# Tuning a nanobody against a DUF3788 protein

The nanobody covers a patch near the N-terminus of a DUF3788 domain-containing protein from Proteiniclasticum. There, a loop rich in leucine and proline runs into a helix, placing nonpolar side chains beside several glutamates.

Target sequence: MNVDSKKLQLLRTPLPEPTEEVLKEALGNTYGIYCQFLEGLNLEDIRLNWKFYKDGQAWLGKGIYGWTGPRGGRKETTVCWLSIWDGFFKVTVYVPDREKENMMNLPMKENLRKEIAETRKLGEKLRFFPVVFEVYTKETLEDLSKVLSFRKAVR

Starting nanobody: ELQLVESGGGLVQAGGSLTVSCAASGFTFDTRWMHWSRQAPGKERELVATILRRGSKRYADTVKGRFTISRDNAKNTLYLQMNSLKPEDTAMYYCARLTYKIGGKDYWGQGTQVTVSG

Predicted structure:
């Protein structure tokens, strides 16, 4: 059809790196929503760590939640992965398959519930299934926040 | 037809300065992120500078403070000003328009040689 219908992942070379200036230009009108997303991560104590991954040829943001275990040692888990696209950002949450039924009980929009159900149907022997958010508008942040809070609690 | 043509390379003494240029045609230049890369003999190609659509500039650590990327959208021309040149800057310099969409193409020029002596 046209160029506007194609999804283009950005930051697929080591330069430029995902600085504030680069992200503003990559996301355009979505940058304000990205900032709201970052505030949400901070409130949930999820740290975002950017790195260029050579095997996938992209800068990805790793969302990390850390806590102190019962014996005083530090523990961490990855709760999400962030990639930058022309005009939006994508957040992927890998959820253990054993938690799929519990996740389906979250108060989420019906279209997301259908996507999660279909993901398991398509997988044969998945230990994890992906929940993917393409964030263009503020409305997507509601379900994303619920899924992140859920994933953060998974042990 | 999309073309990127570099020029302005040459021989320069260490500590000297040189500007290379890239004439672009066949695409909407002012809407694109543009890059300079270089390849020294026996080495892999290295991205050294990027200029974003709105003029923000990013540099590899090896050239920060010495190199300046710029663009003139009216002339469809990309520039790399290189100061305080070192022998290790000797390389073929390429301008590029890079895209990583599925089915997309990266475009490179033929390169212009920069040789730093001393």
């Amino acid at each position: 059809m046209n160029v506007d219908s194609k999804k283009l992942q950005l930051l697929r070379t080591p330069l430029p790196e995902p600085t504030e200036e680069v992200l503003k230009e990559a996301l355009g009108n979505t940058y304000g929503i990205y900032c709201q997303f970052l505030e949400g991560l901070n409130l949930e104590d999820i740290r975002l760590n950017w790195k260029f991954y050579k095997d996938g040829q992209a800068w990805l943001g790793k969302g990390i939640y850390g806590w102190t275990g019962p014996r005083g040692g530090r523990k961490e888990t990855t709760v999400c992965w962030l990639s930058i696209w022309d005009g939006f950002f994508k957040v992927t949450v890998y959820v253990p398959d054993r938690e799929k039924e519990n996740m389906m009980n979250l108060p989420m929009k019906e279209n997301l519930r259908k996507e999660i159900a279909e993901t398991r149907k398509l997988g044969e022997k998945l230990r994890f299934f992906p929940v993917v958010f393409e964030v263009y508008t503020k409305e997507t942040l509601e379900d994303l926040s619920k899924v992140l809070s859920f994933r953060k609690a998974v042990r | 037809e999309l073309q990127l043509v570099e020029s302005g390379g040459g021989l320069v003494q260490a500590g000297g300065s040189l500007t290379v240029s890239c004439a672009a045609s066949g695409f909407t230049f002012d809407t694109r992120w543009m890059h300079w890369s270089r390849q020294a003999p026996g080495k892999e190609r290295e991205l050294v500078a990027t200029i974003l659509r709105r003029g923000s500039k990013r540099y590899a650590d090896t050239v920060k403070g010495r190199f300046t990327i710029s663009r003139d959208n009216a002339k469809n021309t990309l520039y790399l000003q290189m100061n305080s040149l070192k022998p290790e800057d000797t390389a073929m310099y390429y301008c590029a328009r890079l895209t990583y969409k599925i089915g997309g193409k990266d475009y490179w020029g033929q390169g212009t040689q920069v040789t730093v002596s001393g």

All structures and binding outcomes here are computational estimates, and none has been measured. Residues are numbered sequentially along each chain, not by an antibody scheme. Each step makes one mutation in the baseline, the best binder so far.

## 1. Arg53Lys

Binding is modelled for Arg53Lys in CDR2, which neither helps nor hurts. Lysine keeps the backbone hydrogen bond and the packing with target Glu25, but loses arginine's salt bridge to it. That bridge seems to contribute little, and the baseline keeps Arg53.

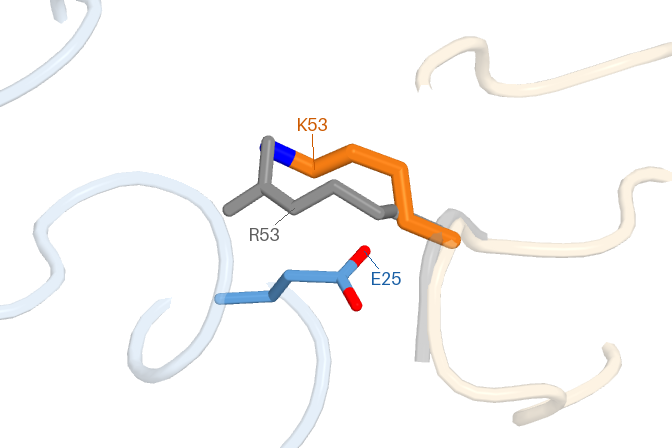
Arg53Lys beside target Glu25, with the old side chain gray, the new one orange and the target blue. Dashes in these pictures mark polar contacts in a single prediction; only those that persist from model to model count as bonds in the text.

## 2. Leu52Lys

With Leu52Lys in CDR2, the binder's hold is predicted to loosen sharply. Leucine rests against target Pro16, Val22 and Glu25, whereas the lysine variant cannot be placed reliably. Burying a charge against proline and valine probably costs more than the nearby glutamate repays.

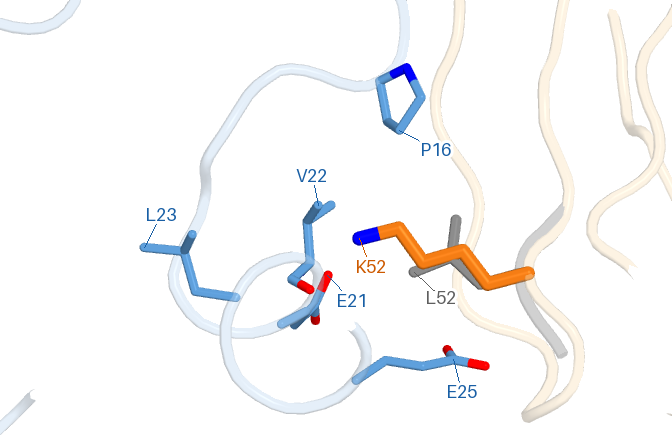
Leu52Lys overlaid on the baseline pose, near target Pro16, Val22 and Glu25.

## 3. Leu98Ser

Per the model, Leu98Ser in CDR3 probably lowers affinity a great deal. Leucine only grazes target Thr13, yet serine leaves the binding arrangement uncertain. So slight a contact does not explain the loss, though leucine may help support the shape of CDR3.

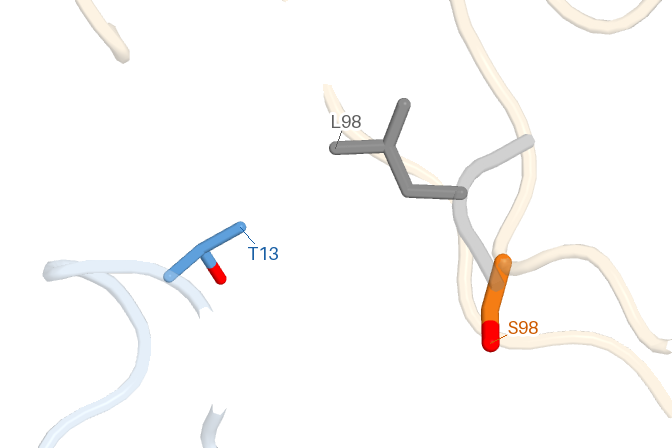
Leu98Ser overlaid on the baseline pose, near target Thr13.

## 4. Arg58Thr

Against the baseline, the CDR2 variant Arg58Thr is expected to bind far more weakly. Arginine lies along target Leu15, Pro16 and Val22 and forms a salt bridge with Glu17. Threonine yields no dependable complex, plausibly because it is too short to span that surface.

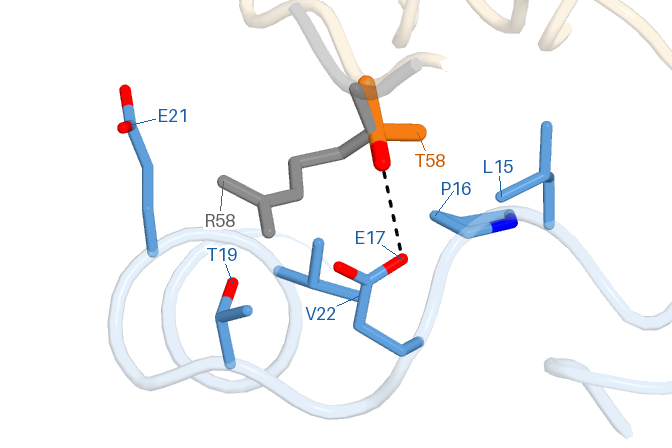
Arg58Thr with target Leu15, Pro16, Glu17 and Val22.

## 5. Ser56Thr

Binding is computed for Ser56Thr in CDR2, and the mutation helps. Serine scarcely reaches target Glu21, while threonine packs against it and hydrogen-bonds to target Glu25. The added methyl group may fill a small gap and orient the hydroxyl. Binder Arg53 loses its salt bridge to that same Glu25, again suggesting that the bridge is dispensable. Thr56 joins the baseline.

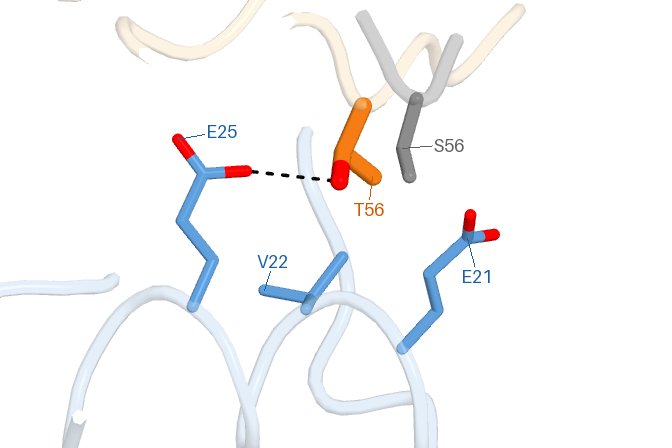
Ser56Thr with target Glu21, Val22 and Glu25.

## 6. Trp33Leu

Once Trp33Leu is present in CDR1, the modelled grip loosens greatly. Tryptophan contacts target Leu10, Leu11, Pro16 and Ala26, bridging loop and helix. With leucine, the binder has no clear placement. Nonpolar character alone appears insufficient here, and the breadth of the indole ring probably matters.

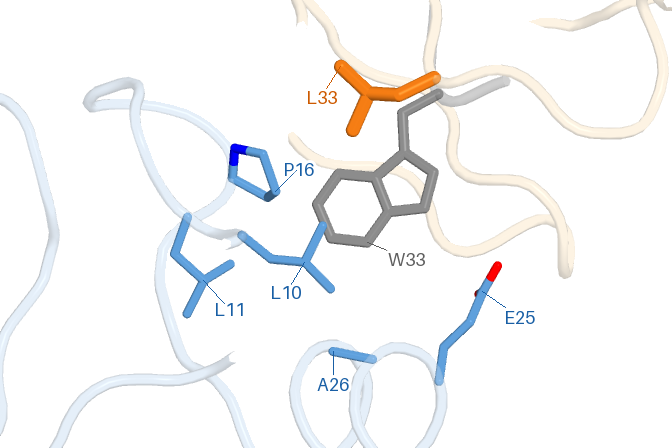
Trp33Leu overlaid on the baseline pose, near target Leu10, Leu11, Pro16 and Ala26.

## 7. Tyr59Arg

By prediction, Tyr59Arg in CDR2 probably leaves affinity about where it is. Both side chains merely brush target Leu15, which suggests a peripheral position. Binder Thr56 gains a contact with target Val22 to no evident benefit, and Tyr59 stays.

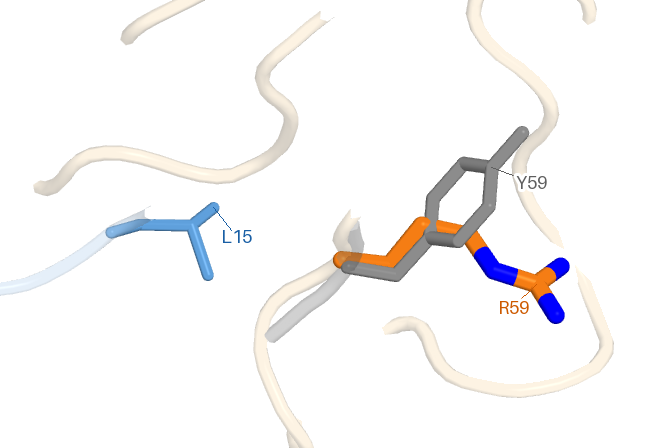
Tyr59Arg beside target Leu15.

## 8. Arg58Thr

Compared with the baseline that now carries Thr56, the Arg58Thr variant has far weaker predicted binding. Threonine retains packing against target Pro16, but gives up Leu15, Val22 and the Glu17 salt bridge. The proline contact alone seems unable to sustain this part of the interface.

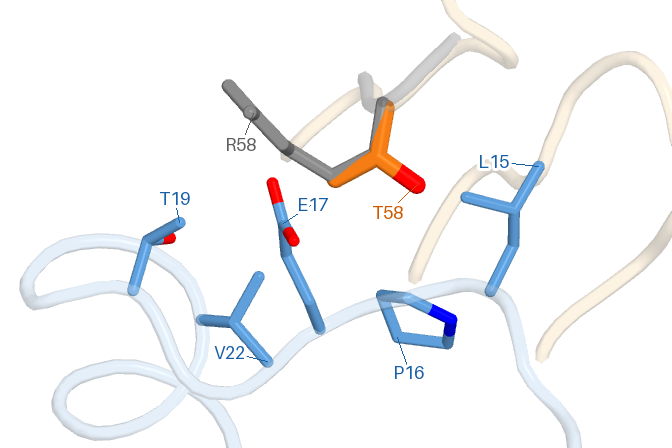
Arg58Thr among target Leu15, Pro16, Glu17, Thr19 and Val22.

## 9. Thr56Arg

Thr56Arg, in CDR2, badly hurts computed binding. Threonine fits against target Glu21 and bonds to Glu25, while arginine gives no trustworthy structure of the complex. A positive charge looks attractive beside two glutamates, but the space probably suits only a compact side chain.

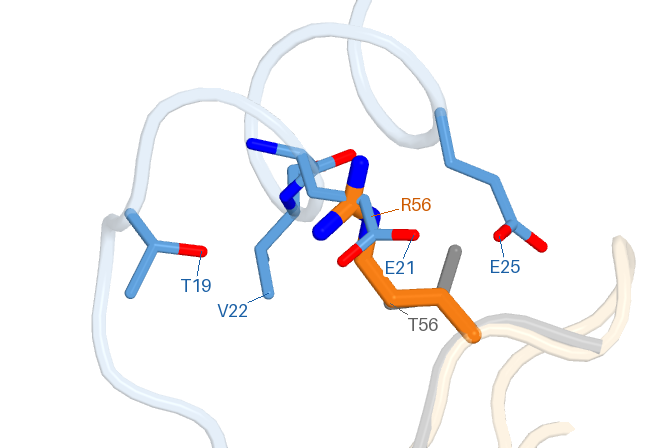
Thr56Arg overlaid on the baseline pose, near target Thr19, Glu21, Val22 and Glu25.

## 10. Ile102Gly

Provided Ile102Gly is present in CDR3, the binder's hold is expected to tighten. Isoleucine leans on target Arg12, which glycine hardly meets. Binder Tyr100 also loses contact with target Leu10, and binder Lys101 with target Leu8.

These losses do not explain the gain. Glycine permits backbone angles that isoleucine cannot easily adopt, so it may let the loop settle with less strain. Gly102 is carried forward alongside Thr56.

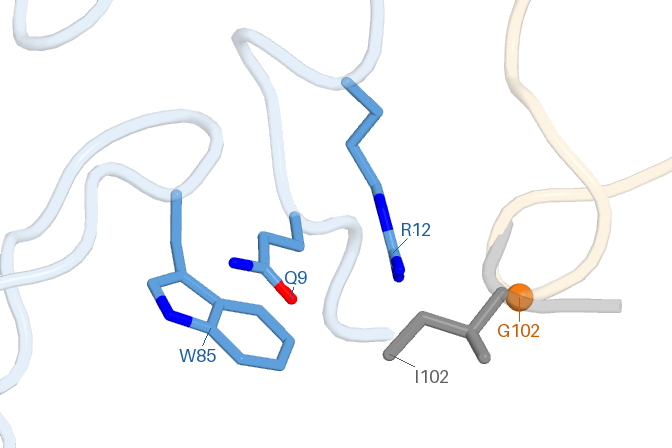
Ile102Gly with target Gln9, Arg12 and Trp85.

## 11. Leu52Phe

According to the model, Leu52Phe in CDR2 probably cuts affinity severely. Leucine's fit against target Pro16, Val22 and Glu25 gives way to an uncertain binding mode. Phenylalanine is also nonpolar, so size and shape seem to count too, and its rigid ring may crowd the site.

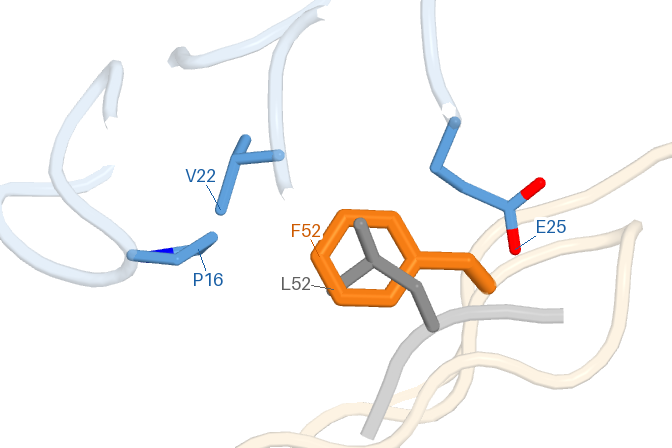
Leu52Phe with target Pro16, Val22 and Glu25.

## 12. Arg58Thr

Set against the baseline with Thr56 and Gly102, the Arg58Thr variant is again predicted to bind much more weakly. Of arginine's contacts with target Leu15, Pro16, Glu17 and Val22, only the one with proline survives. The change in CDR3 apparently does nothing to offset this loss in CDR2.

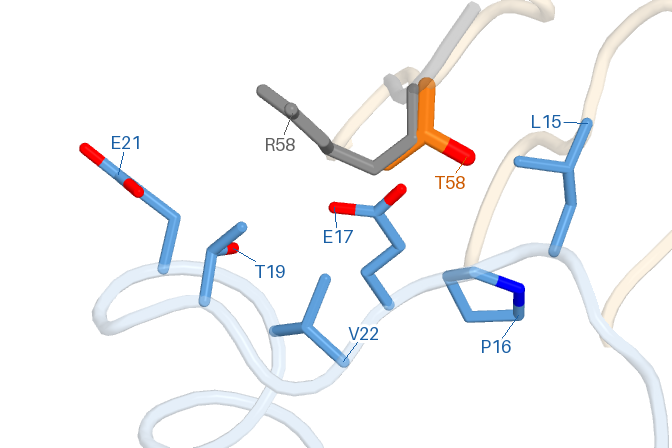
Arg58Thr near target Leu15, Pro16, Glu17 and Val22.

## 13. Arg58Asn

Binding is estimated for Arg58Asn, which makes it neither better nor worse. Asparagine loses the salt bridge and the packing with target Leu15 and Val22, but keeps Pro16 and hydrogen-bonds to the backbone of Glu17. Threonine lacks that bond, so a polar link to target Glu17 may matter more than charge. Arg58 remains in the baseline.

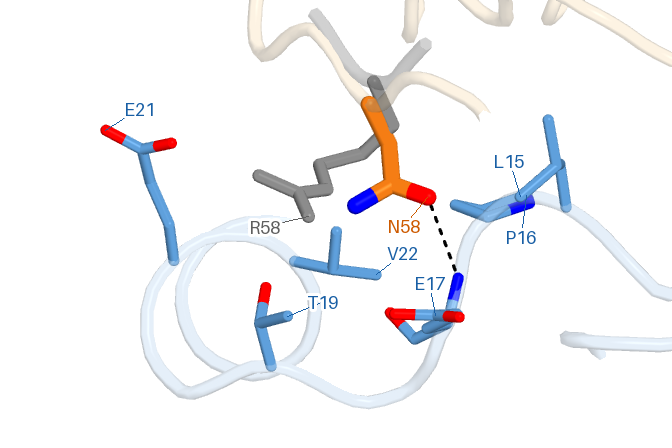
Arg58Asn with target Leu15, Pro16, Glu17 and Val22.

## 14. Arg58Phe

With Arg58Phe in place, the computed hold slackens dramatically. The variant finds no convincing position on the target. An aromatic ring could in principle cover target Leu15, Pro16 and Val22 as arginine does, but it has no polar group for Glu17, which may be the deciding loss.

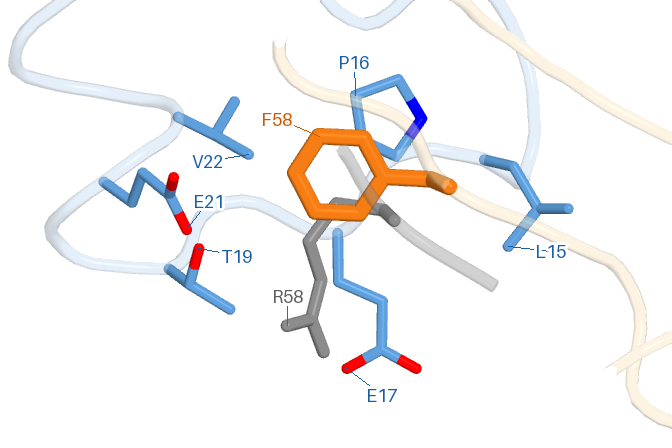
Arg58Phe with target Leu15, Pro16, Glu17 and Val22.

## 15. Leu52Asn

The model indicates that Leu52Asn in CDR2 likely reduces affinity by a wide margin. The variant's placement is unresolved. Asparagine is close to leucine in size, but its amide is presumably a poor partner for target Pro16 and Val22. Together with lysine and phenylalanine, it points to a site that needs both moderate size and nonpolar character.

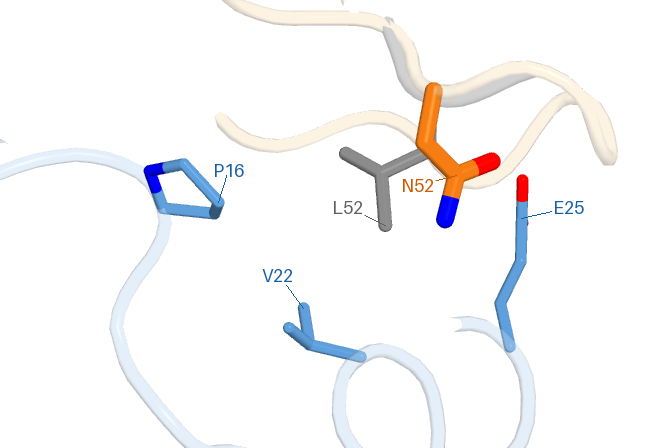
Leu52Asn overlaid on the baseline pose, near target Pro16, Val22 and Glu25.

## 16. Tyr100Phe

The CDR3 variant Tyr100Phe and the baseline are predicted to bind about equally. Tyrosine sits against target Arg12 and Gln57, whereas phenylalanine, lacking the hydroxyl, meets the nonpolar Leu8 and Leu10. Binder Lys101 adds a backbone-to-backbone hydrogen bond with target Gln9. The exchange seems even, and Tyr100 stays.

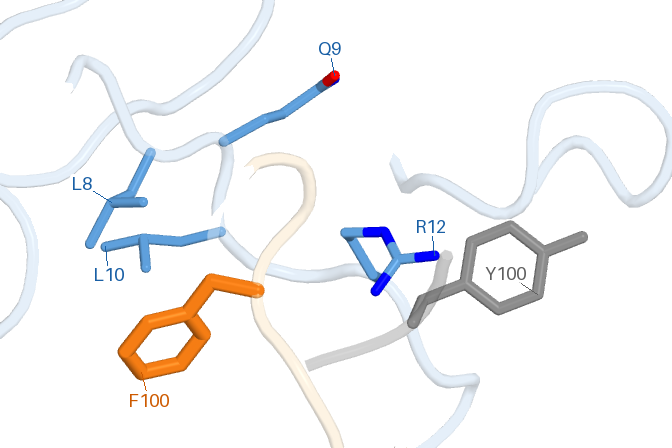
Tyr100Phe with the old binder overlaid on the new pose, near target Leu8, Gln9, Leu10 and Arg12.

## 17. Arg58Leu

Binding is modelled for Arg58Leu, which harms it greatly. No reliable arrangement replaces arginine's packing and salt bridge. Like phenylalanine, leucine has a side chain that cannot hydrogen-bond, consistent with a need for a polar link to target Glu17.

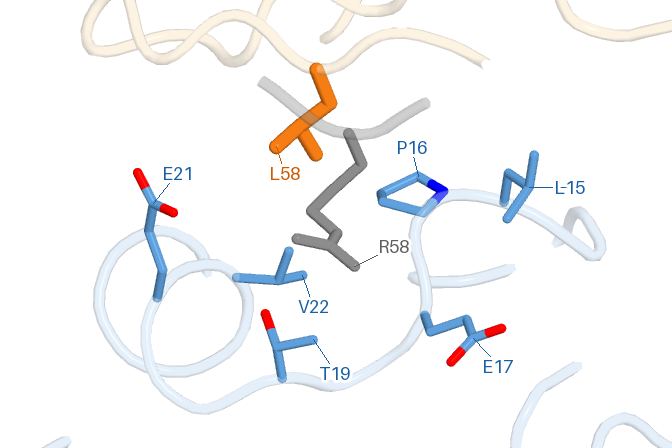
Arg58Leu with target Leu15, Pro16, Glu17 and Val22.

## 18. Arg58Gln

Provided Arg58Gln is present, the binder's hold is predicted to tighten. Glutamine gives up the salt bridge and the packing with target Leu15 and Val22. Like asparagine, it keeps target Pro16 and bonds to the Glu17 backbone, but it also hydrogen-bonds to Thr19, perhaps thanks to its extra methylene.

The binder shifts as well. Its Trp33 gains packing and a hydrogen bond with target Glu25, and its Lys101 bonds to the backbone of target Ala26. In return, binder Trp33 leaves target Leu10, binder Thr50 leaves target Leu15, and binder Thr56 loses its bond to target Glu25. The benefit may reflect this whole rearrangement. Gln58 is kept.

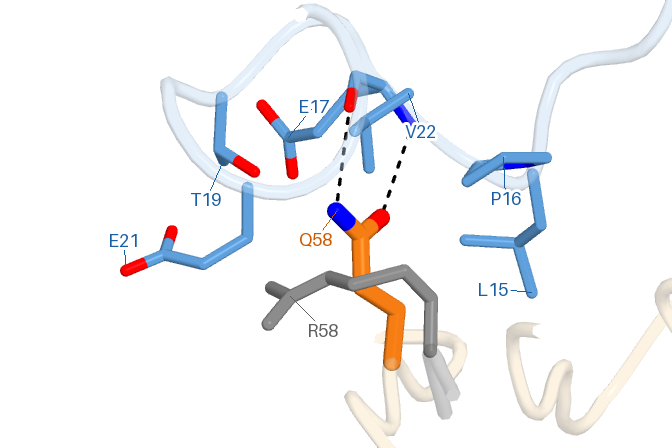
Arg58Gln with target Leu15, Pro16, Glu17, Thr19 and Val22.

## The resulting design and what the target favors

The best design carries Ser56Thr, Ile102Gly and Arg58Gln. Its predicted binding is far better than that of the starting nanobody, and its interface is modelled with confidence.

Final nanobody: ELQLVESGGGLVQAGGSLTVSCAASGFTFDTRWMHWSRQAPGKERELVATILRRGTKQYADTVKGRFTISRDNAKNTLYLQMNSLKPEDTAMYYCARLTYKGGGKDYWGQGTQVTVSG

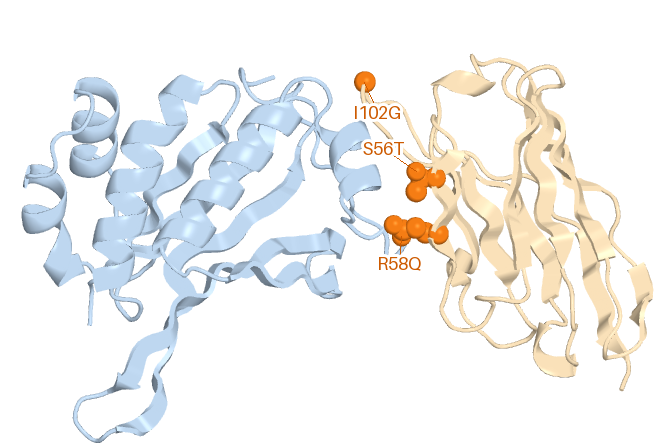
The final complex, with the target pale blue, the binder pale orange and side chains that differ from the start as orange spheres.

The predictions favor a nonpolar core over target Pro16 and Val22, built from a broad tryptophan at binder position 33 and a medium-sized leucine at 52. Beside it, target Glu25 takes hydrogen bonds from binder Trp33 and the backbone at positions 53 and 54. Leucine is also preferred at binder position 98, near target Thr13.

Around that core, the binder does best with a compact threonine at 56 against target Glu21, and a glutamine at 58 whose amide reaches target Glu17 and Thr19. Glycine is favored at 102, where in the final model its backbone bonds to target Asp86. Binder positions 53, 59 and 100 each tolerate the one substitution tried.

The predictions argue against shrinking Trp33, placing a charged, polar or aromatic residue at 52, putting a long side chain at 56, or trading Leu98 for serine. At 58, they disfavor side chains that cannot make a polar contact with target Glu17.